# Substitutions in a minibinder against a PfkB domain protein

The target is a carbohydrate kinase PfkB domain-containing protein from Clostridiaceae.

Target sequence: MNRVCVLGSINMDLVINSKRIPRVGETVLAKEFRKIPGGKGANQAVAARRLGCEVYMLGKVGVDDNGRILMEALKGDGINLDYILKDDDNPTGMAIINVDDQGNNSITVVPGANMTISRNDFDKTVEIIKNSKIVIAQFETPKEITKVHLNLPRNMGQLLY

Starting binder: MTEEELVKKFKKVMLEEFPDEFDGDFDFDPDLLEEMGIFILDDSPEDFFLAMYIVALSMNGKEVSYDNFEEVKKAYKEFLEKVKKQ

This is the structural model for those sequences.
């Protein structure tokens, strides 16, 4: 079984359908509201799991309902959560997505806990990263921290400095 | 088959299967891999193919369920067989 580590974003997408996207100062009633698990990192972890890989998700969520729901969804897919960290001060990442009847959208992103991953947070991940065949890391997390923790063969060592 | 020939066949099959996710001229090169966020610890074309397929599948927008796992694994095996054929 191929071990894949995914370092990246874990988001709740808040999808709002309305007749039109609100203008500045305008109040519009939504037709429908849905929460959809998302985030590039989480989506890649799920894709790798569907391919039969042994998957570790490396990321950070808030101490909130969205974080709990996203963790439960990832666990239900059989993804290892031992390296998902919790942020006491910032919310779980969110994308607020307005969609109108014409298919236009507007998106506001709240990065939340995704942007608070520190060097100390990553120190615990070094061994799992070193023992993985593939590491997929997105730049939605602090790029400098990601590059420091990846020890790659061939020319990829240049990318970590 | 040489590694270069294998990668060319891989690119062709990827563009056929994921035409919306990739265009034209992606290469197996470290600068492109960094832009895509892919780090492969073994210097292996097979690991590159798997990593690229994971990314393509994640962009495809389809919901993942446990009922689809065997179909997805079968699809990847068939993809690899296409890459290996002459």
């Amino acid at each position: 079984m191929n071990r894949v580590c995914v370092l990246g974003s874990i988001n709740m997408d808040l999808v709002i359908n309305s007749k039109r996207i609100p203008r500045v100062g305008e109040t519009v009633l939504a037709k429908e509201f849905r929460k959809i698990p998302g985030g590039k990192g989480a989506n890649q972890a799920v894709a790798a799991r569907r391919l039969g890989c042994e998957v570790y998700m490396l990321g950070k969520v808030g101490v909130d309902d969205n974080g709990r729901i996203l963790m439960e969804a990832l666990k239900g897919d059989g993804i290892n959560l031992d390296y998902i960290l919790k942020d006491d001060d910032n919310p779980t990442g969110m994308a607020i997505i307005n969609v109108d009847d014409q298919g236009n959208n507007s998106i506001t992103v709240v990065p939340g806990a995704n942007m608070t991953i520190s060097r100390n947070d990553f120190d615990k991940t070094v061994e799992i990263i070193k023992n993985s065949k593939i590491v997929i890391a997105q730049f939605e997390t602090p790029k400098e921290i990601t590059k420091v923790h990846l020890n790659l063969p061939r020319n990829m060592g240049q990318l970590l400095y | 088959m040489t590694e270069e020939e294998l990668v060319k066949k891989f690119k062709k099959v990827m563009l056929e299967e994921f035409p919306d996710e990739f265009d034209g001229d992606f290469d197996f090169d470290p600068d492109l891999l960094e832009e895509m966020g892919i780090f492969i610890l073994d210097d292996s074309p097979e690991d590159f193919f798997l990593a690229m397929y994971i990314v393509a599948l994640s962009m495809n927008g389809k919901e993942v369920s446990y009922d689809n796992f065997e179909e997805v694994k079968k699809a990847y095996k068939e993809f690899l067989e296409k890459v290996k054929k002459q």

All structures and outcomes here are computed predictions, and none has been tested experimentally.

## Variant 1

Q: With the starting binder as the reference, what does Glu34→Met/Ala51→Pro/Leu57→Lys do?

A: It ranks far worse, with no reliable binding pose. In the reference, Ala51 and Leu57 of binder helix 3 touch target Ile134 and Ala47/Leu51, respectively, while Glu34 of helix 2 only grazes the target. Proline may distort the helix and lysine may bury a charge, but their effects cannot be separated.

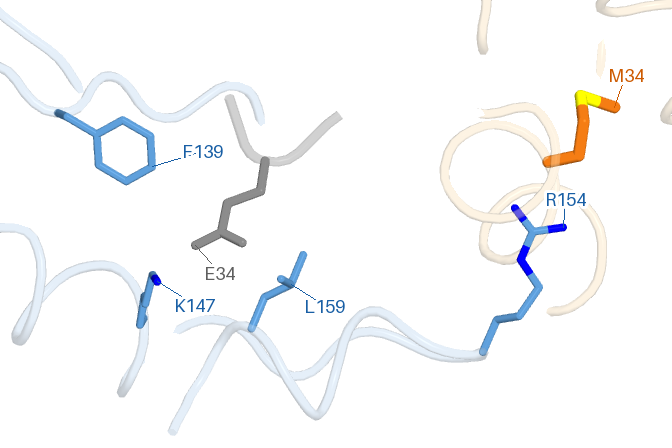
Glu34→Met near target Phe139, Lys147 and Arg154, overlaid on the earlier pose, with the old side chain gray, the new orange and target residues blue. These views use one predicted model apiece and draw its polar contacts as dashes; the text counts only contacts that most of the models share.

## Variant 2

Q: How does Tyr53→Asn, in binder helix 3, fare?

A: It is predicted to bind far worse, and the complex becomes uncertain. Tyr53 rests against target Leu51, a nonpolar side chain that small, polar asparagine probably covers poorly.

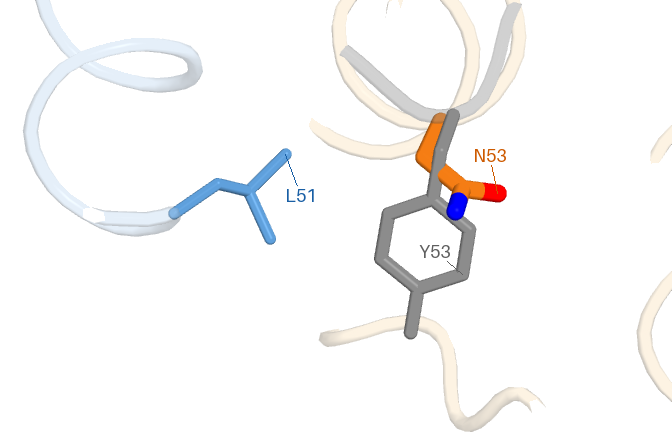
Tyr53→Asn beside target Leu51.

## Variant 3

Q: What about Tyr53→Val?

A: This also ranks far worse, without a dependable pose. Valine is nonpolar, so hydrophobicity alone seems insufficient: contact with target Leu51 may need the ring's reach.

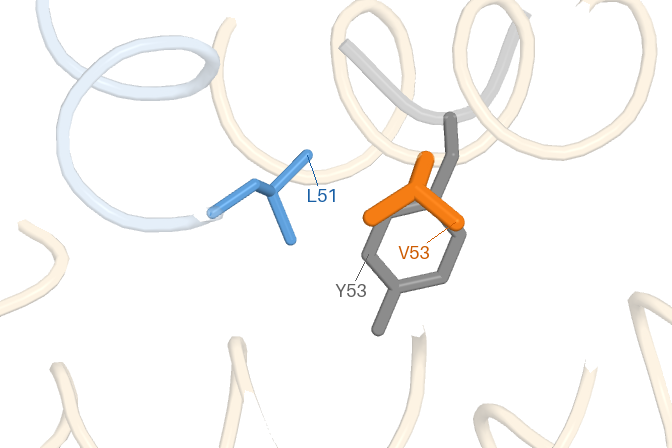
Tyr53→Val beside target Leu51.

## Variant 4

Q: What follows from Ser58→Asn, further along helix 3?

A: It is predicted to impair binding severely, and the binder cannot be placed reliably. Ser58 fits against target Asn43 and Gln44, where a larger side chain may lack room even if polar.

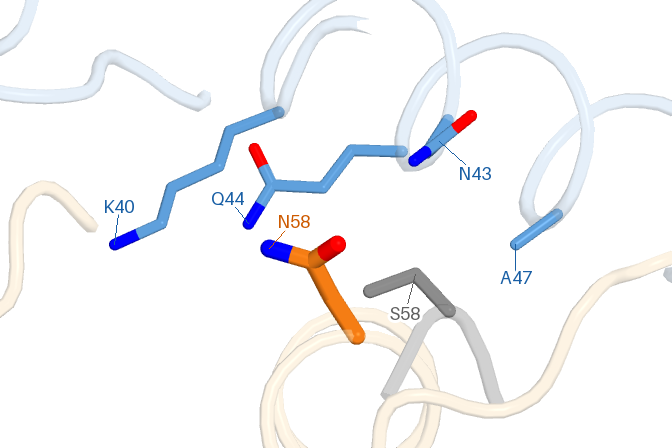
Ser58→Asn near target Lys40, Asn43, Gln44 and Ala47.

## Variant 5

Q: How does Asp42→Val, in the loop after the binder's strand, compare?

A: It ranks better and becomes the reference. Asp42 only brushes target Lys133, whereas Val42 lies against target Ile134 and forms a backbone hydrogen bond with target Leu159. A nonpolar residue seems better matched to these neighbours.

The pose also shifts, moving the backbone pairing along the target: binder Gly37 switches from Ala137 to Phe139, and binder Phe39 from Val135 to Ala137.

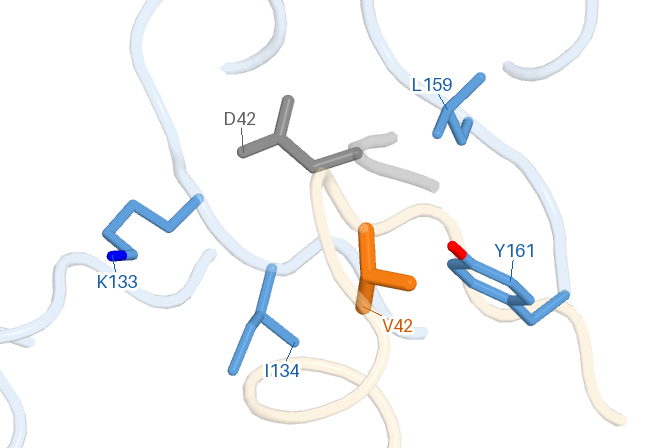
Asp42→Val near target Lys133, Ile134, Leu159 and Tyr161, with the old binder overlaid on the new pose.

## Variant 6

Q: What is the effect of Ile38→Ala, in the loop before the strand?

A: The variant is predicted to bind worse. Both residues touch target Ala137 only lightly, but binder Pro30, Phe39 and Ile54 lose contact with target Tyr161, Lys147 and Val4, respectively. Isoleucine may support the interface indirectly by shaping the binder.

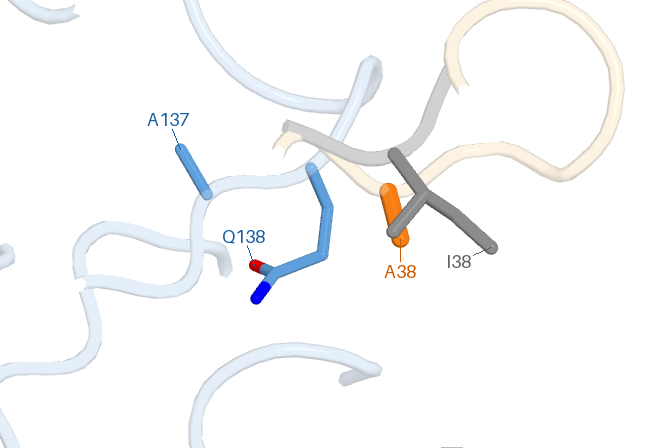
Ile38→Ala beside target Ala137 and Gln138.

## Variant 7

Q: Where does Leu32→Ile/Ile54→Val/Val64→Phe/Ser65→Asp rank?

A: It ranks better, and all four substitutions enter the reference. In helix 3, Val54 keeps contact with target Gln44, Ala48 and Ile136 but no longer reaches target Val4. Binder loop positions 64 and 65 give up a light touch and a hydrogen bond to target Arg50, while position 32 in helix 2 has no lasting contact either way. These contacts do not explain the gain.

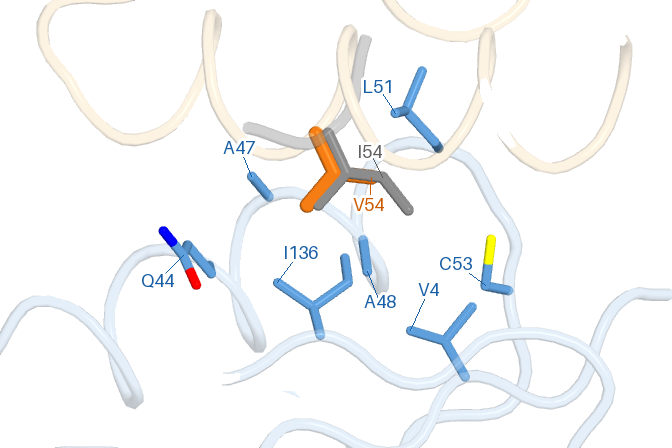
Ile54→Val among target Val4, Gln44, Ala48 and Ile136.

## Variant 8

Q: What happens with Ile38→Leu/Leu50→Met/Tyr53→Phe/Ser58→Arg?

A: Predicted binding is far worse, and no trustworthy pose emerges. Bulky arginine may crowd target Asn43 and Gln44, consistent with variant 4. However, the other substitutions also alter residues at the interface, including binder Leu50 against target Asn2 and Ile134, so the cause remains open.

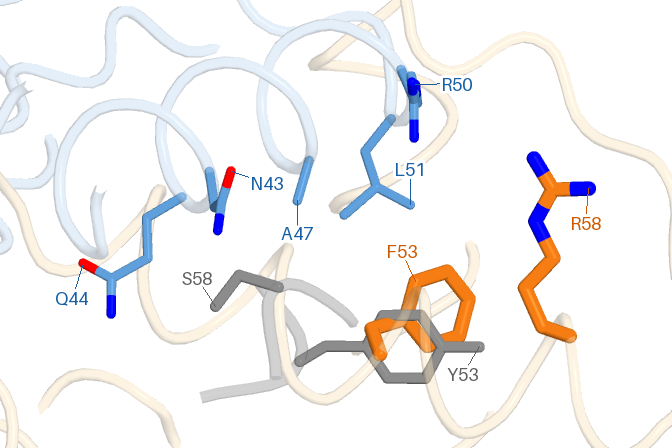
Ser58→Arg/Tyr53→Phe near target Asn43, Gln44 and Leu51, overlaid on the earlier pose.

## Variant 9

Q: What does Phe39→Tyr do in the binder's strand?

A: The ranking is essentially unchanged, and the reference stays. Tyrosine keeps the backbone bond to target Ala137 and the contact with target Phe139, trading packing against target Leu150 for Ala137 and Lys147. Either ring appears to fit.

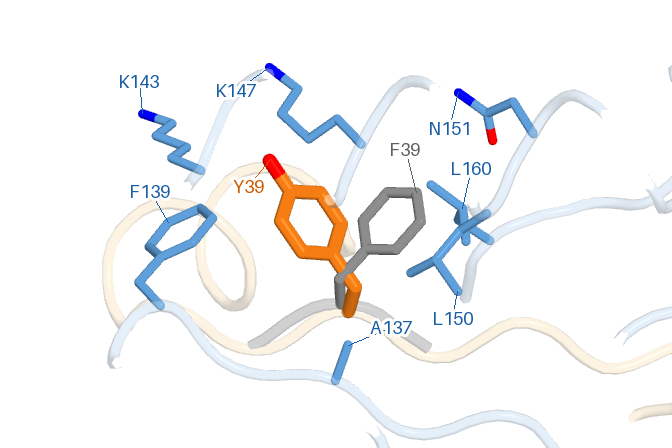
Phe39→Tyr among target Ala137, Phe139, Lys147 and Leu150.

## Variant 10

Q: How does Leu41→Asp/Val42→Asp/Val54→Ile/Phe69→Lys fare?

A: It ranks far worse. Binder position 41 loses target Leu150, Arg154 and Leu160, position 42 loses target Ile134, Leu159 and Tyr161, and the strand slips back to its original pairing. In helix 4, Lys69 replaces packing against target Arg49 and Arg50 with a positive charge near Arg49. Lost nonpolar contact and repulsion are plausible causes, while binder position 54 keeps its partners.

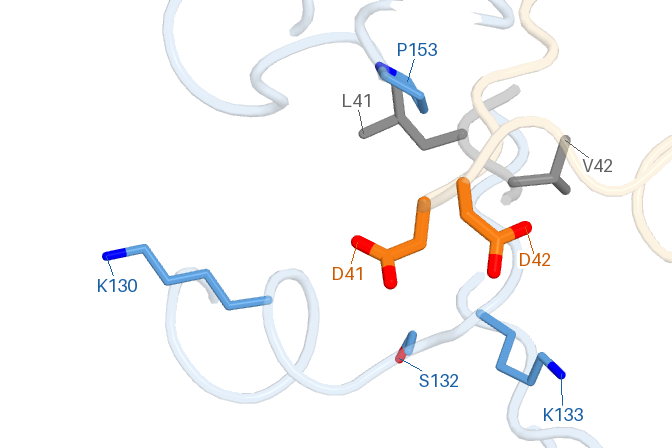
Leu41→Asp/Val42→Asp near target Lys130, Ser132, Lys133 and Pro153, with the old binder overlaid on the new pose.

## Variant 11

Q: What comes of Pro30→Phe/Phe48→Leu/Leu50→Asn?

A: The set is predicted to impair binding greatly, leaving the pose unresolved. In the reference, binder Pro30 and Phe48 both meet target Tyr161, and binder Leu50 meets target Asn2 and Ile134. Reshaping one patch while making the other polar could disrupt both.

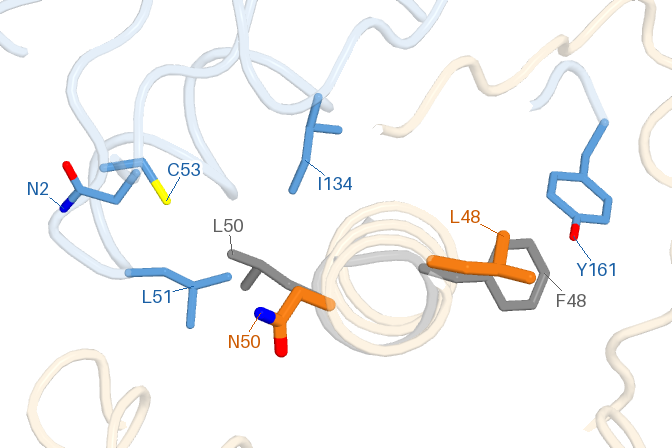
Leu50→Asn/Phe48→Leu near target Asn2, Ile134 and Tyr161.

## Variant 12

Q: How does Glu35→Val, in helix 2, compare?

A: It ranks worse, although neither residue makes a persistent target contact. Binder Leu41 loses target Leu160 and binder Val42 loses its bond to target Leu159, while binder Leu50 gains target Leu51. The effect seems indirect, perhaps because valine suits helices less well than glutamate.

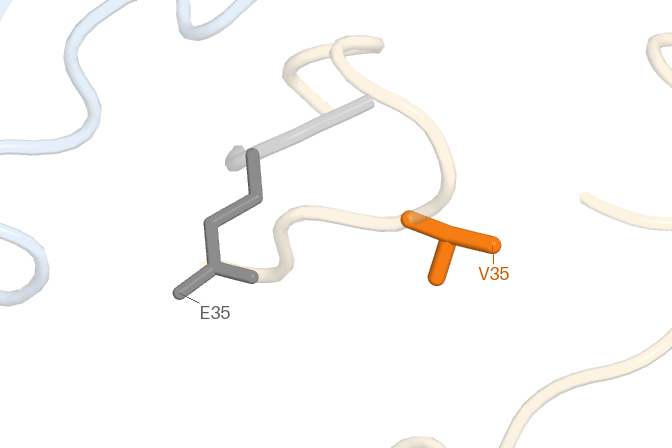
Glu35→Val, with the old binder overlaid on the new pose and no target residue near enough to draw.

## Variant 13

Q: What does Ile38→Ala do in the current reference?

A: This time it ranks far worse. Position 38 still only skims the target around Ala137, and binder Leu41 loses target Leu160. So small a change hardly explains the drop, but the repeated result suggests a structural role for Ile38.

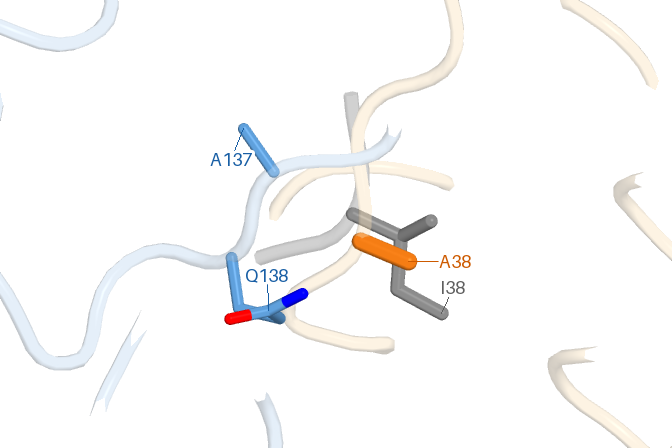
Ile38→Ala next to target Ala137 and Gln138.

## Variant 14

Q: What is predicted for Glu3→Arg/Val42→Phe/Pro45→Tyr/Lys73→Glu?

A: It is predicted to bind far worse, with no credible pose. Binder Glu3 hydrogen-bonds to target Tyr161, which binder Val42 and Pro45 also touch, and binder Lys73 lies against target Leu51. The new rings may overcrowd Tyr161, though either charge reversal could contribute.

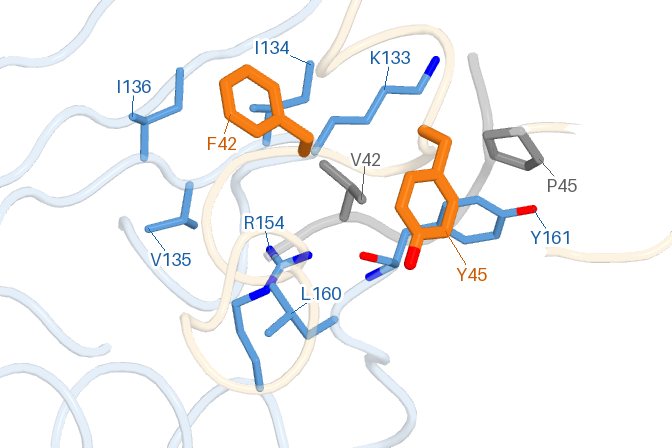
Val42→Phe/Pro45→Tyr near target Ile134, Arg154 and Tyr161, overlaid on the earlier pose.

## Variant 15

Q: How does Phe39→Tyr/Val54→Ile/Glu81→Lys turn out?

A: It is predicted to improve binding and becomes the reference. Tyr39 retains phenylalanine's contacts, adds packing against target Ala137 and Lys147, and hydrogen-bonds to target Asn151. Ile54 has the same partners as valine, and position 81 in helix 4 makes no stable target contact. Among other adjustments, binder Glu34 gains a salt bridge to target Lys143. Tyrosine alone is neutral in variant 9, so the credit belongs to the combination.

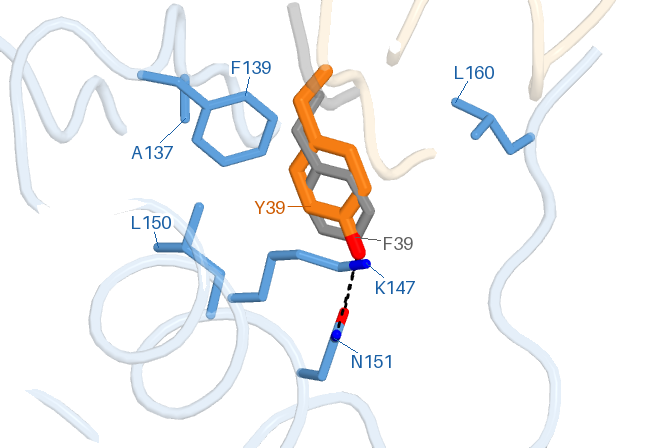
Phe39→Tyr among target Ala137, Phe139, Lys147, Leu150 and Asn151.

## Variant 16

Q: What is the effect of Leu50→His, in helix 3?

A: The variant ranks far worse. Histidine hydrogen-bonds to target Asn2 but gives up leucine's packing there and against target Ile134. Binder Glu3 also loses its bond to target Tyr161. The new polar contact apparently cannot replace the nonpolar fit.

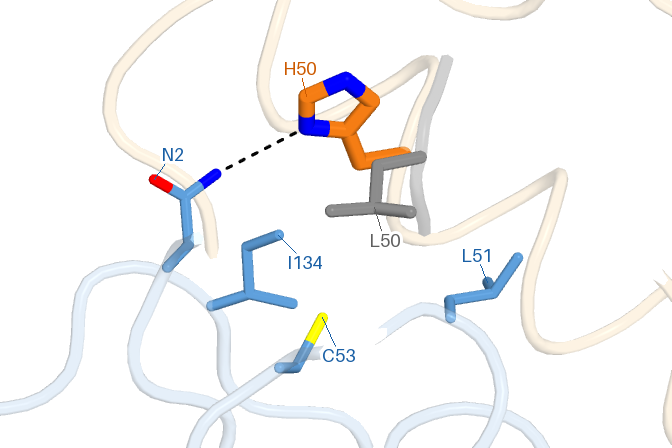
Leu50→His near target Asn2, Leu51, Cys53 and Ile134.

## The best design and what the target favors

Variant 15 is the best design and ranks far better than the start, with a confidently predicted interface. It carries Leu32→Ile/Phe39→Tyr/Asp42→Val/Val64→Phe/Ser65→Asp/Glu81→Lys, with position 54 back to isoleucine.

Final binder: MTEEELVKKFKKVMLEEFPDEFDGDFDFDPDILEEMGIYILVDSPEDFFLAMYIVALSMNGKEFDYDNFEEVKKAYKEFLKKVKKQ

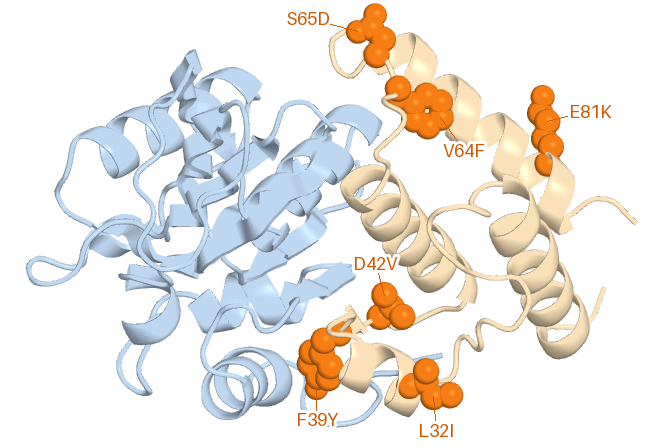
The final complex, with the target pale blue, the binder pale orange and side chains that differ from the start as orange spheres.

The predictions favor a binder strand whose backbone pairs with target Val135 and Ala137, with an aromatic ring at 39, leucine at 41 and a compact nonpolar valine just beyond at 42. Nearby, binder Glu34 forms salt bridges with target Lys143 and Lys147, binder Asp43 with target Arg154, and binder Asp47 with target Lys133.

On binder helix 3, they favor leucine at 50 against target Ile134, tyrosine at 53 against target Leu51, isoleucine or valine at 54, and a small serine at 58. Helix 4 adds packing around target Arg49, Arg50 and Leu51. Binder Ile38 and Glu35 appear worth keeping despite little direct contact.

The predictions disfavor polar residues at binder position 50, smaller ones at 53 and larger ones at 58. Less certainly, since the evidence comes from combined substitutions, they also argue against charge at 41 or 57, lysine at 69, proline at 51 and added bulk around target Tyr161.